Editing a minibinder against an NAD-dependent epimerase/dehydratase domain

The target is an NAD-dependent epimerase/dehydratase domain-containing protein from Chloroflexota, possibly a single domain of it. Its site combines strands available for backbone pairing with hydrophobic side chains on nearby helices and loops.

Target sequence: MVGTFITPYLKEHHELRVLDLAEPQHDDVEFVQGSVTDPEAIAKAIDGVDAFIWLVMLSPQGGSVTDQDLKVIRENYDVNCLGLHTFLWLAQGAGLTRGVYTSSMSVHYRGRDYYRSEEEIPLDTPSAYGLSKGFGEVICRYFASWFDMNIIALRITGPRKREDYIEERQRPIGDRPDGSKPLFVTDEADLARAYLAALETVQVGHGRFDPVFIAGDEDEKEHNLSKARRLLGWTPQSHLELEV

Starting binder, 73 residues: SKKYIFFFFFEGNDDDGNRRIAVILRYDPETGEAELEFHESDRDDFFDDDFDFDDLGSLWDALKSLLDLLRRR

Here is the predicted structure of the unmutated complex.
Amino acid sequence: MVGTFITPYLKEHHELRVLDLAEPQHDDVEFVQGSVTDPEAIAKAIDGVDAFIWLVMLSPQGGSVTDQDLKVIRENYDVNCLGLHTFLWLAQGAGLTRGVYTSSMSVHYRGRDYYRSEEEIPLDTPSAYGLSKGFGEVICRYFASWFDMNIIALRITGPRKREDYIEERQRPIGDRPDGSKPLFVTDEADLARAYLAALETVQVGHGRFDPVFIAGDEDEKEHNLSKARRLLGWTPQSHLELEV
Amino acid sequence: SKKYIFFFFFEGNDDDGNRRIAVILRYDPETGEAELEFHESDRDDFFDDDFDFDDLGSLWDALKSLLDLLRRR
Repeated sequence: MVGTFITPYLKEHHELRVLDLAEPQHDDVEFVQGSVTDPEAIAKAIDGVDAFIWLVMLSPQGGSVTDQDLKVIRENYDVNCLGLHTFLWLAQGAGLTRGVYTSSMSVHYRGRDYYRSEEEIPLDTPSAYGLSKGFGEVICRYFASWFDMNIIALRITGPRKREDYIEERQRPIGDRPDGSKPLFVTDEADLARAYLAALETVQVGHGRFDPVFIAGDEDEKEHNLSKARRLLGWTPQSHLELEV
Repeated sequence: SKKYIFFFFFEGNDDDGNRRIAVILRYDPETGEAELEFHESDRDDFFDDDFDFDDLGSLWDALKSLLDLLRRR
């Protein structure tokens, strides 16, 4: 079923090969606990690869201190911490030392008026999901520091399909002193350009570990995008097709 | 020539709990070759009619756009 949606797109636009699917041979503890990472499969897949992109397409709920339970906690850490650490360990051993980590602005407490600096704003979210992604950044920094990896972490904001992006941007902006803040959504084109720039930057040298704000906040009302401009040459651009 | 690996996870829900799928995509933008590998749970009901790719979030749409951008280079 998952391959039913991914495979048609890839066949239509690219040259597709489907490798042998990893068959669950049994119910070892890692698979029963929801481990999604098989070390042998990862080791085969990364052979000869020049860079990685760590994406999370779905995550468990866990948006507040009260929205979590033991299952949510274990699942977040199994994927976002144990899975990531396992992948990076195998990657460094195979010489795959350059990549992009998908982080989130949800690693921060989101009640601030302005996010001045990726380095100075603490990773202080109340979200169990955001907490696990923040530890993922710590793990990435560990590998950058001690295993000579180069990793850019994209702290993305409000990813939207193009249609939903248009709806969000056309909503009237209220001037409520205590109420509404604009959603700083990004669409697939803004995000794709961010990932492309990060992939190019990490391969030609950029430092070691760099978190970067990625937000559809072209006026920088809430996010300082100066690092995205300096390091990646990235600015939001998807709003330009709406400004007539 | 550069080859990239995209590592991503899906999570579906059913009445019995969460299921996880690791999808590994190796991609060569110079040739357009894409190689998929799925690591699935041992239960087929994970892929029943209730699982919807539109619930995967906009990162899948961003990935599609990224592959197109990589190909044009």

At the outset, the binder's first strand pairs with target Ala51, Ile53 and Leu55, its third strand pairs with target Glu15, Arg17 and Leu19, and its helix lies along target Glu188 to Leu196. Nothing here is measured: all structures and effects on binding are computed. Each trial edits the running best, initially the starting binder.

1. Is the binder predicted to bind worse after changing arginine 20 to threonine and alanine 22 to phenylalanine? Result: No, it is predicted to bind better, and both edits are kept. On the second strand, Thr20 gives up arginine's hydrogen bond to the backbone of target Gly34. Ala22 rests against target Val36, whereas Phe22 only grazes Val36 and Val56. Binder Phe9 gains packing against target Leu58, which may help, but the edited residues' own contacts do not explain the gain.

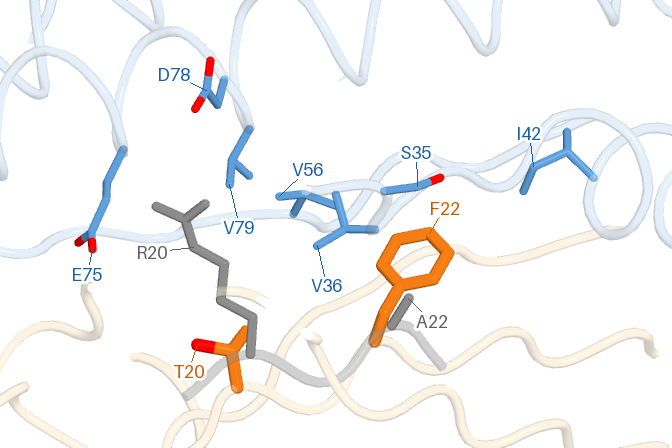
Arginine 20 to threonine and alanine 22 to phenylalanine, with old side chains gray, new ones orange, and target residues including Val36 and Val56 blue. The close-ups each come from a single predicted structure, whose polar contacts are dashed; the text goes by what most predictions agree on, which may be fewer bonds.

2. Which word describes the predicted effect on binding of glutamate 37 to leucine, aspartate 42 to phenylalanine and leucine 66 to alanine? Result: Decline, and a large one. In the running best, Glu37 meets target Leu19, Asp42 brushes target Gln33, and the helix's Leu66 sits against target Ala192, Tyr195 and Leu196. The variant cannot be placed reliably. Alanine may leave that hydrophobic patch underfilled, though any of the edits could contribute.

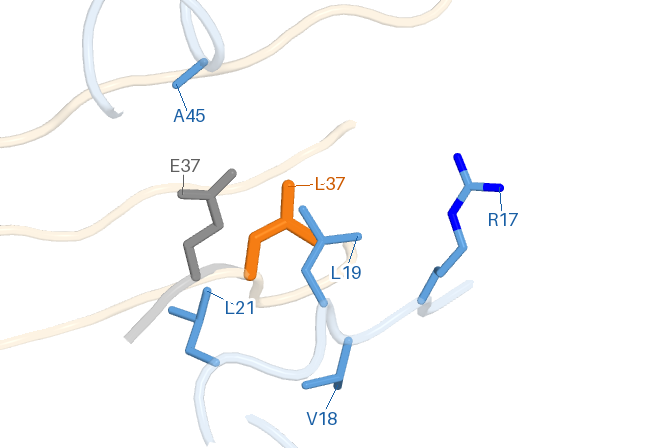
Glutamate 37 to leucine, overlaid on the earlier pose near target Arg17 and Leu19.

3. What do glutamate 11 to tyrosine and arginine 43 to aspartate do to predicted affinity? Result: They lower it sharply. Beforehand, Glu11 touches target Leu58, and the loop residue Arg43 forms a salt bridge with target Glu75. The variant's position is uncertain, but reversing that charge plausibly turns attraction into repulsion.

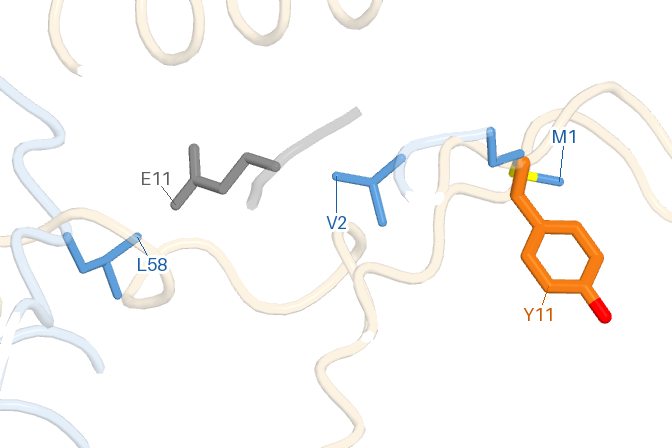
Glutamate 11 to tyrosine, overlaid on the earlier pose near target Val2 and Leu58.

4. Is binding expected to be worse after glutamate 33 to aspartate and alanine 34 to histidine? Result: Yes, predicted binding is weaker. On the third strand, Glu33 only skims target Glu15, while Ala34 makes backbone hydrogen bonds with target Glu15 and Arg17. No dependable arrangement emerges for the variant; the bulkier histidine may disturb that pairing.

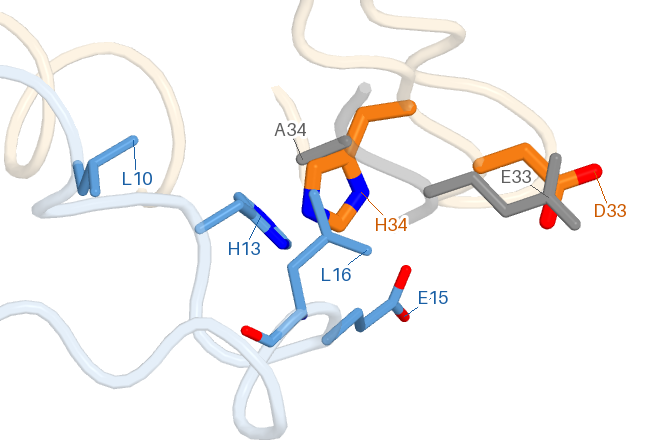
Glutamate 33 to aspartate and alanine 34 to histidine, beside target Glu15 and Leu16.

5. What is the computed consequence for binding of phenylalanine 10 to glutamine and phenylalanine 38 to isoleucine? Result: Improvement, and both edits carry forward. Both rings originally lean on target Val2, with Phe38 also against Gly3. Now the binder shifts: Gln10 lightly touches target Met57, while Ile38 packs against target Val29 and Phe31 and pairs its backbone with Glu30 and Val32. Isoleucine's branched side chain suits strands and may favor this new pairing, although its effect is not isolated.

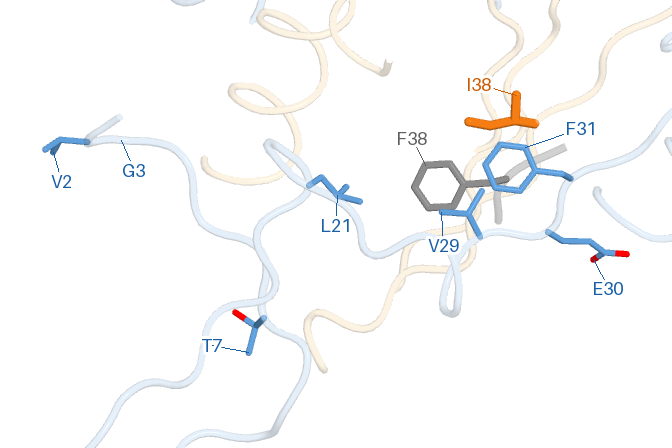
Phenylalanine 38 to isoleucine, with target Val2, Val29, Glu30 and Phe31.

6. How does modelled affinity respond to arginine 26 to glutamate and leucine 63 to aspartate? Result: It falls steeply. Arg26 normally lies against target Ala45, and the helix's Leu63 against target Leu55. The variant has no trustworthy placement. Burying a carboxylate beside a leucine is costly, so Asp63 is a reasonable suspect, alongside the charge reversal at 26.

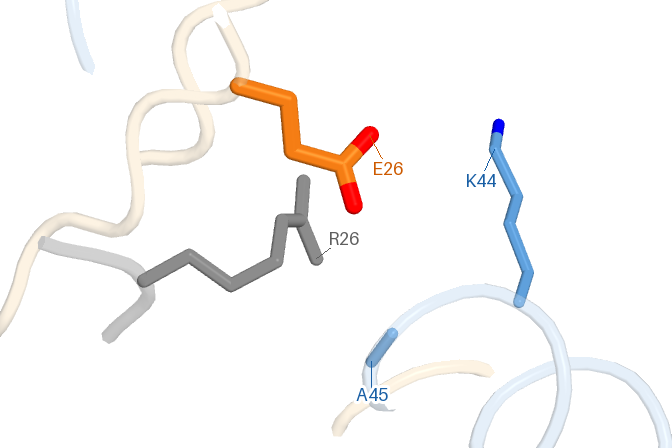
Arginine 26 to glutamate, overlaid on the earlier pose near target Lys44 and Ala45.

7. Do isoleucine 38 to proline and phenylalanine 53 to tyrosine make a worse predicted binder than the running best? Result: Yes, a far worse one. Ile38 pairs with the backbone of target Glu30 and Val32, and the loop's Phe53 rests on target Pro24. The new contacts are uncertain, but proline lacks the amide hydrogen that such pairing uses and probably disrupts it.

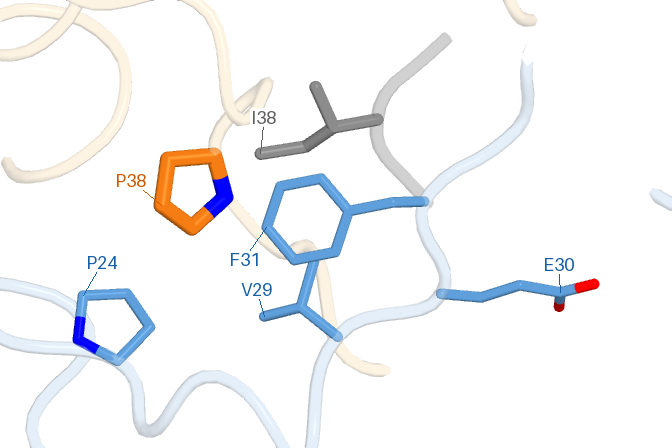
Isoleucine 38 to proline, overlaid on the earlier pose near target Val29, Glu30 and Phe31.

8. What word sums up predicted binding after isoleucine 38 to asparagine and arginine 71 to glutamine? Result: Decline, by a wide margin, with no reliable bound arrangement. Binder Arg71 has no lasting target contact to lose, which points toward position 38. Asparagine can still make backbone hydrogen bonds, but it is a weaker strand former and a polar partner for target Val29 and Phe31.

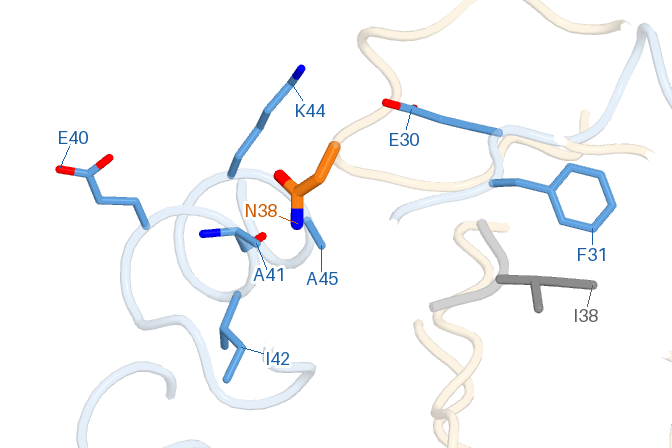
Isoleucine 38 to asparagine, overlaid on the earlier pose near target Glu30 and Phe31.

9. What do arginine 19 to proline and phenylalanine 46 to aspartate do to expected affinity? Result: They lower it. Binder position 19 makes no persistent contact in either form. The loop's Phe46 lies across target Phe31, Val32 and Gln33, and Asp46 lets go of them. That lost packing is the likelier cause, though proline could also strain its own loop.

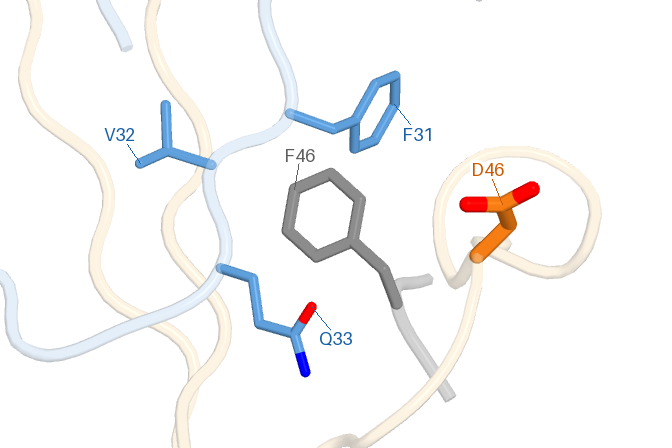
Phenylalanine 46 to aspartate, with target Phe31, Val32 and Gln33.

10. Is modelled binding worse with phenylalanine 22 to serine, glycine 32 to alanine and isoleucine 38 to aspartate? Result: Yes, much worse. In the running best, Phe22 contacts target Val36, Gly32 has no stable partner, and Ile38 covers target Val29 and Phe31. Where the variant sits is unclear, but making two hydrophobic contact residues polar probably removes useful packing.

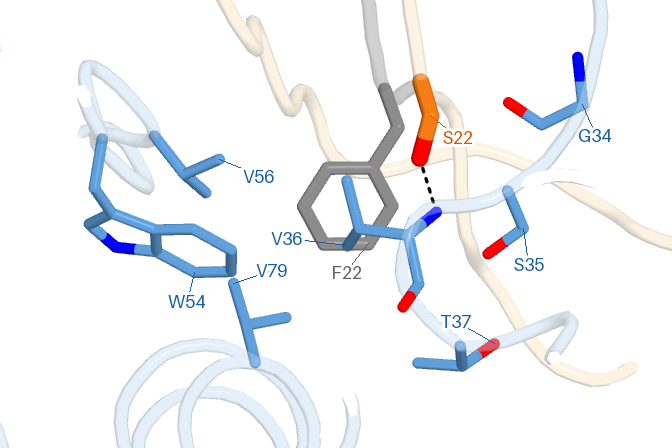
Phenylalanine 22 to serine, with target Ser35, Val36 and Val56.

11. Which word fits the predicted change in binding from phenylalanine 8 to leucine and alanine 62 to valine? Result: Improvement, making this the running best. Leu8, like the ring it replaces, only brushes target Leu55 and Val56. On the helix, Val62 keeps alanine's contacts with target Glu188 and Leu191 and also reaches Tyr195. The slightly larger side chain may fill this space better, though Leu8 could share the credit.

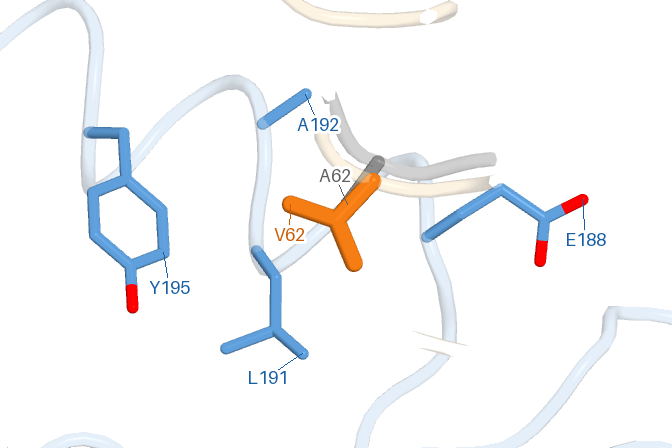
Alanine 62 to valine, with target Glu188, Leu191 and Tyr195.

12. What happens to computed affinity with serine 1 to glycine, leucine 56 to phenylalanine and leucine 66 to isoleucine? Result: It drops. Binder position 1 still grazes target Asp50, and position 56 still lacks a steady partner. Ile66 retains target Ala192 and Tyr195 but loses Leu196, while binder Leu70 loses target Leu199. Branching closer to the backbone may spoil the fit between the helices.

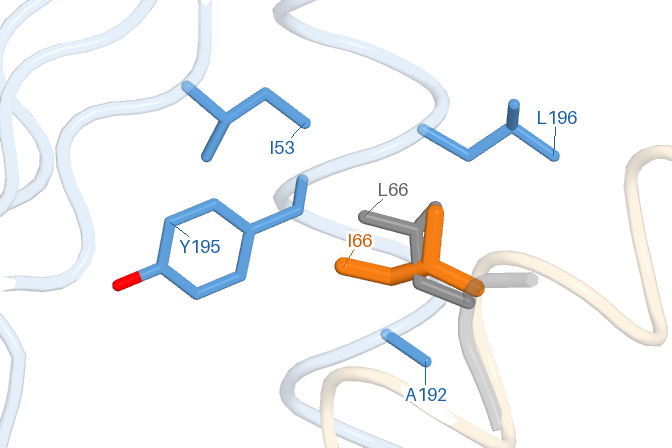
Leucine 66 to isoleucine, with target Ala192, Tyr195 and Leu196.

13. Is the binder predicted to bind worse after tyrosine 4 to lysine and leucine 59 to methionine? Result: Yes, far worse. Tyr4, on the first strand, nestles against target Ala51 and Leu199, and the helix's Leu59 meets target Met57. The variant cannot be positioned with confidence. Lysine would put a charge where a ring covers nonpolar surface, which seems more disruptive than the conservative methionine edit.

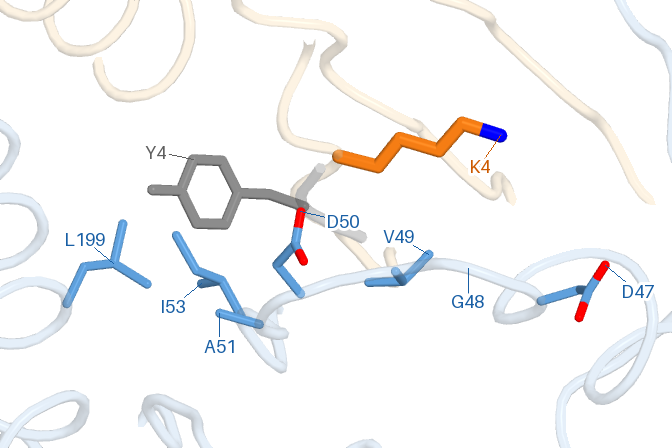
Tyrosine 4 to lysine, with target Asp50, Ala51 and Leu199.

14. What is the expected effect on binding of phenylalanine 22 to tyrosine and aspartate 61 to arginine? Result: Decline. The binder shifts, and Tyr22 packs against target Val36, whereas Phe22 at this stage only skims target Val56. Arg61 keeps aspartate's contact with target Glu188 and adds Lys161. These added contacts do not explain the loss; a partly buried hydroxyl or neighboring positive charges might.

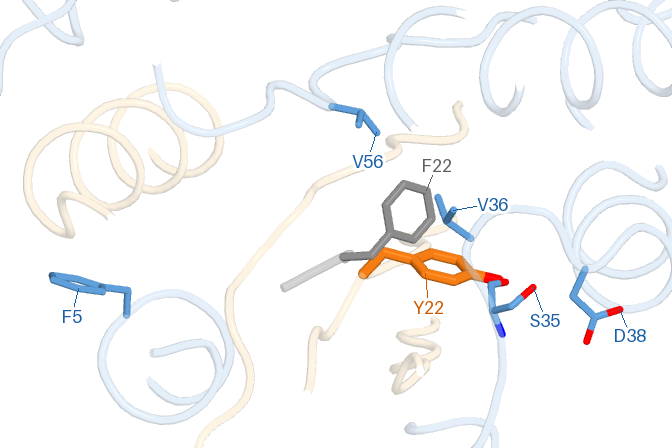
Phenylalanine 22 to tyrosine, with target Ser35, Val36 and Val56.

15. What do glutamate 40 to valine, phenylalanine 47 to aspartate and aspartate 61 to asparagine do to predicted affinity? Result: They raise it, and all are kept. Val40 preserves backbone pairing with target Val32 and Gly34, Asp47 gives up the ring's contact with target Phe31, and Asn61 stays against target Glu188. As the binder shifts, its Phe22 and His39 gain packing on target Ser35 and Gly34 respectively, and its Ser41 gains a backbone hydrogen bond to target Gln33, while its Ser58 loses a hydrogen bond to target Pro159. Valine may steady the strand, and asparagine may relieve repulsion from Glu188.

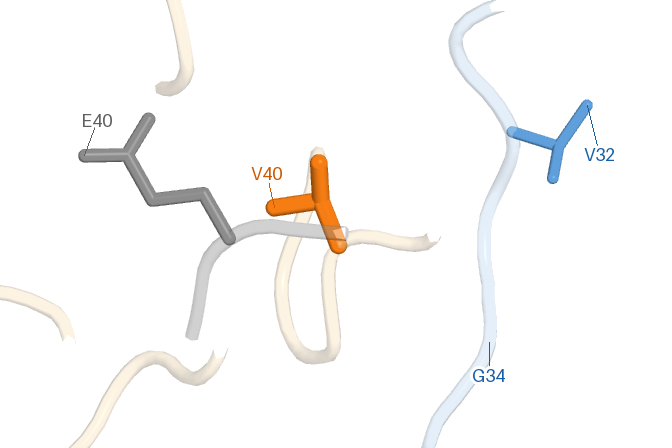
Glutamate 40 to valine, with target Val32 and Gly34.

16. Is computed binding worse after serine 1 to glycine and phenylalanine 53 to leucine? Result: Yes, it is weaker. Position 1 keeps its faint contact with target Asp50. Phe53 spans target Pro24, His26 and Val29, but Leu53 reaches only Pro24. Binder Phe22 also loses target Ser35, and binder Phe51 its backbone hydrogen bond to target His26, suggesting that the broad ring helps seat this loop.

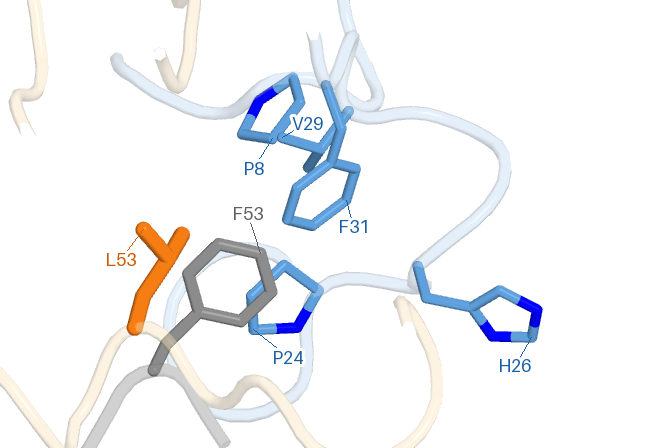
Phenylalanine 53 to leucine, with target Pro24, His26 and Val29.

17. Which word describes predicted binding after alanine 34 to tyrosine, phenylalanine 46 to methionine and lysine 64 to tyrosine? Result: Decline, a steep one. Light touches become packing for Tyr34, against target Leu16 and Leu21, and for Tyr64, against target Ala22. However, Met46 abandons target Phe31 and merely grazes Thr4. The binder moves, its His39 and Ser41 lose their hold on target Gly34, and its Arg43 loses a hydrogen bond to target Phe31's backbone. These losses apparently outweigh the new packing.

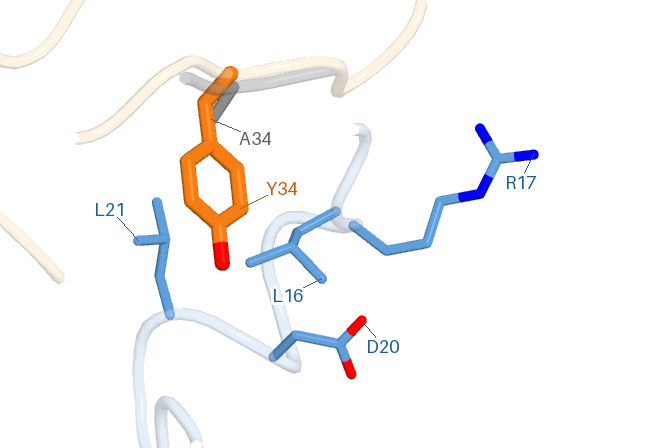
Alanine 34 to tyrosine, with target Leu16, Arg17 and Leu21.

The overall best is the design from trial 15, which carries the edits of trials 1, 5, 11 and 15. It is predicted to bind far better than the start, with a confidently modelled interface.

Final sequence: SKKYIFFLFQEGNDDDGNRTIFVILRYDPETGEAELEIHVSDRDDFDDDDFDFDDLGSLWNVLKSLLDLLRRR

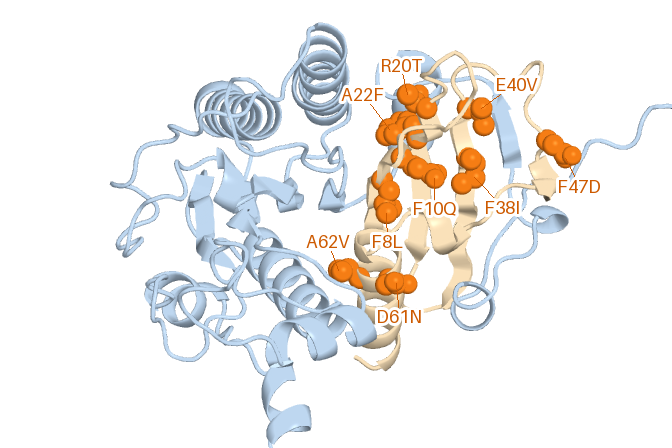
The final complex, with the target pale blue, the binder pale orange, and side chains that differ from the start as orange spheres.

What, then, does this target want? The predictions favor backbone pairing along two stretches: the binder's first strand with target Asp50 to Val56, and its third with target Glu30 to Gly34. Since edits always come in groups, individual preferences are inferences. On the binder's strands, they point to tyrosine at 4, phenylalanine at 22, and branched hydrophobic residues, isoleucine and valine, at 38 and 40. In the following loop, phenylalanines at 46 and 53 cover target Phe31 and Pro24. On the binder's helix, the favored set is neutral asparagine at 61, valine at 62, and leucines at 63 and 66.

The predictions disfavor proline or polar residues at binder position 38, charges replacing the packing residues at 4, 46 and 63, bulky rings at 34, and a shorter or differently branched side chain at 66. Extra packing appears to be a poor trade when it costs backbone pairing.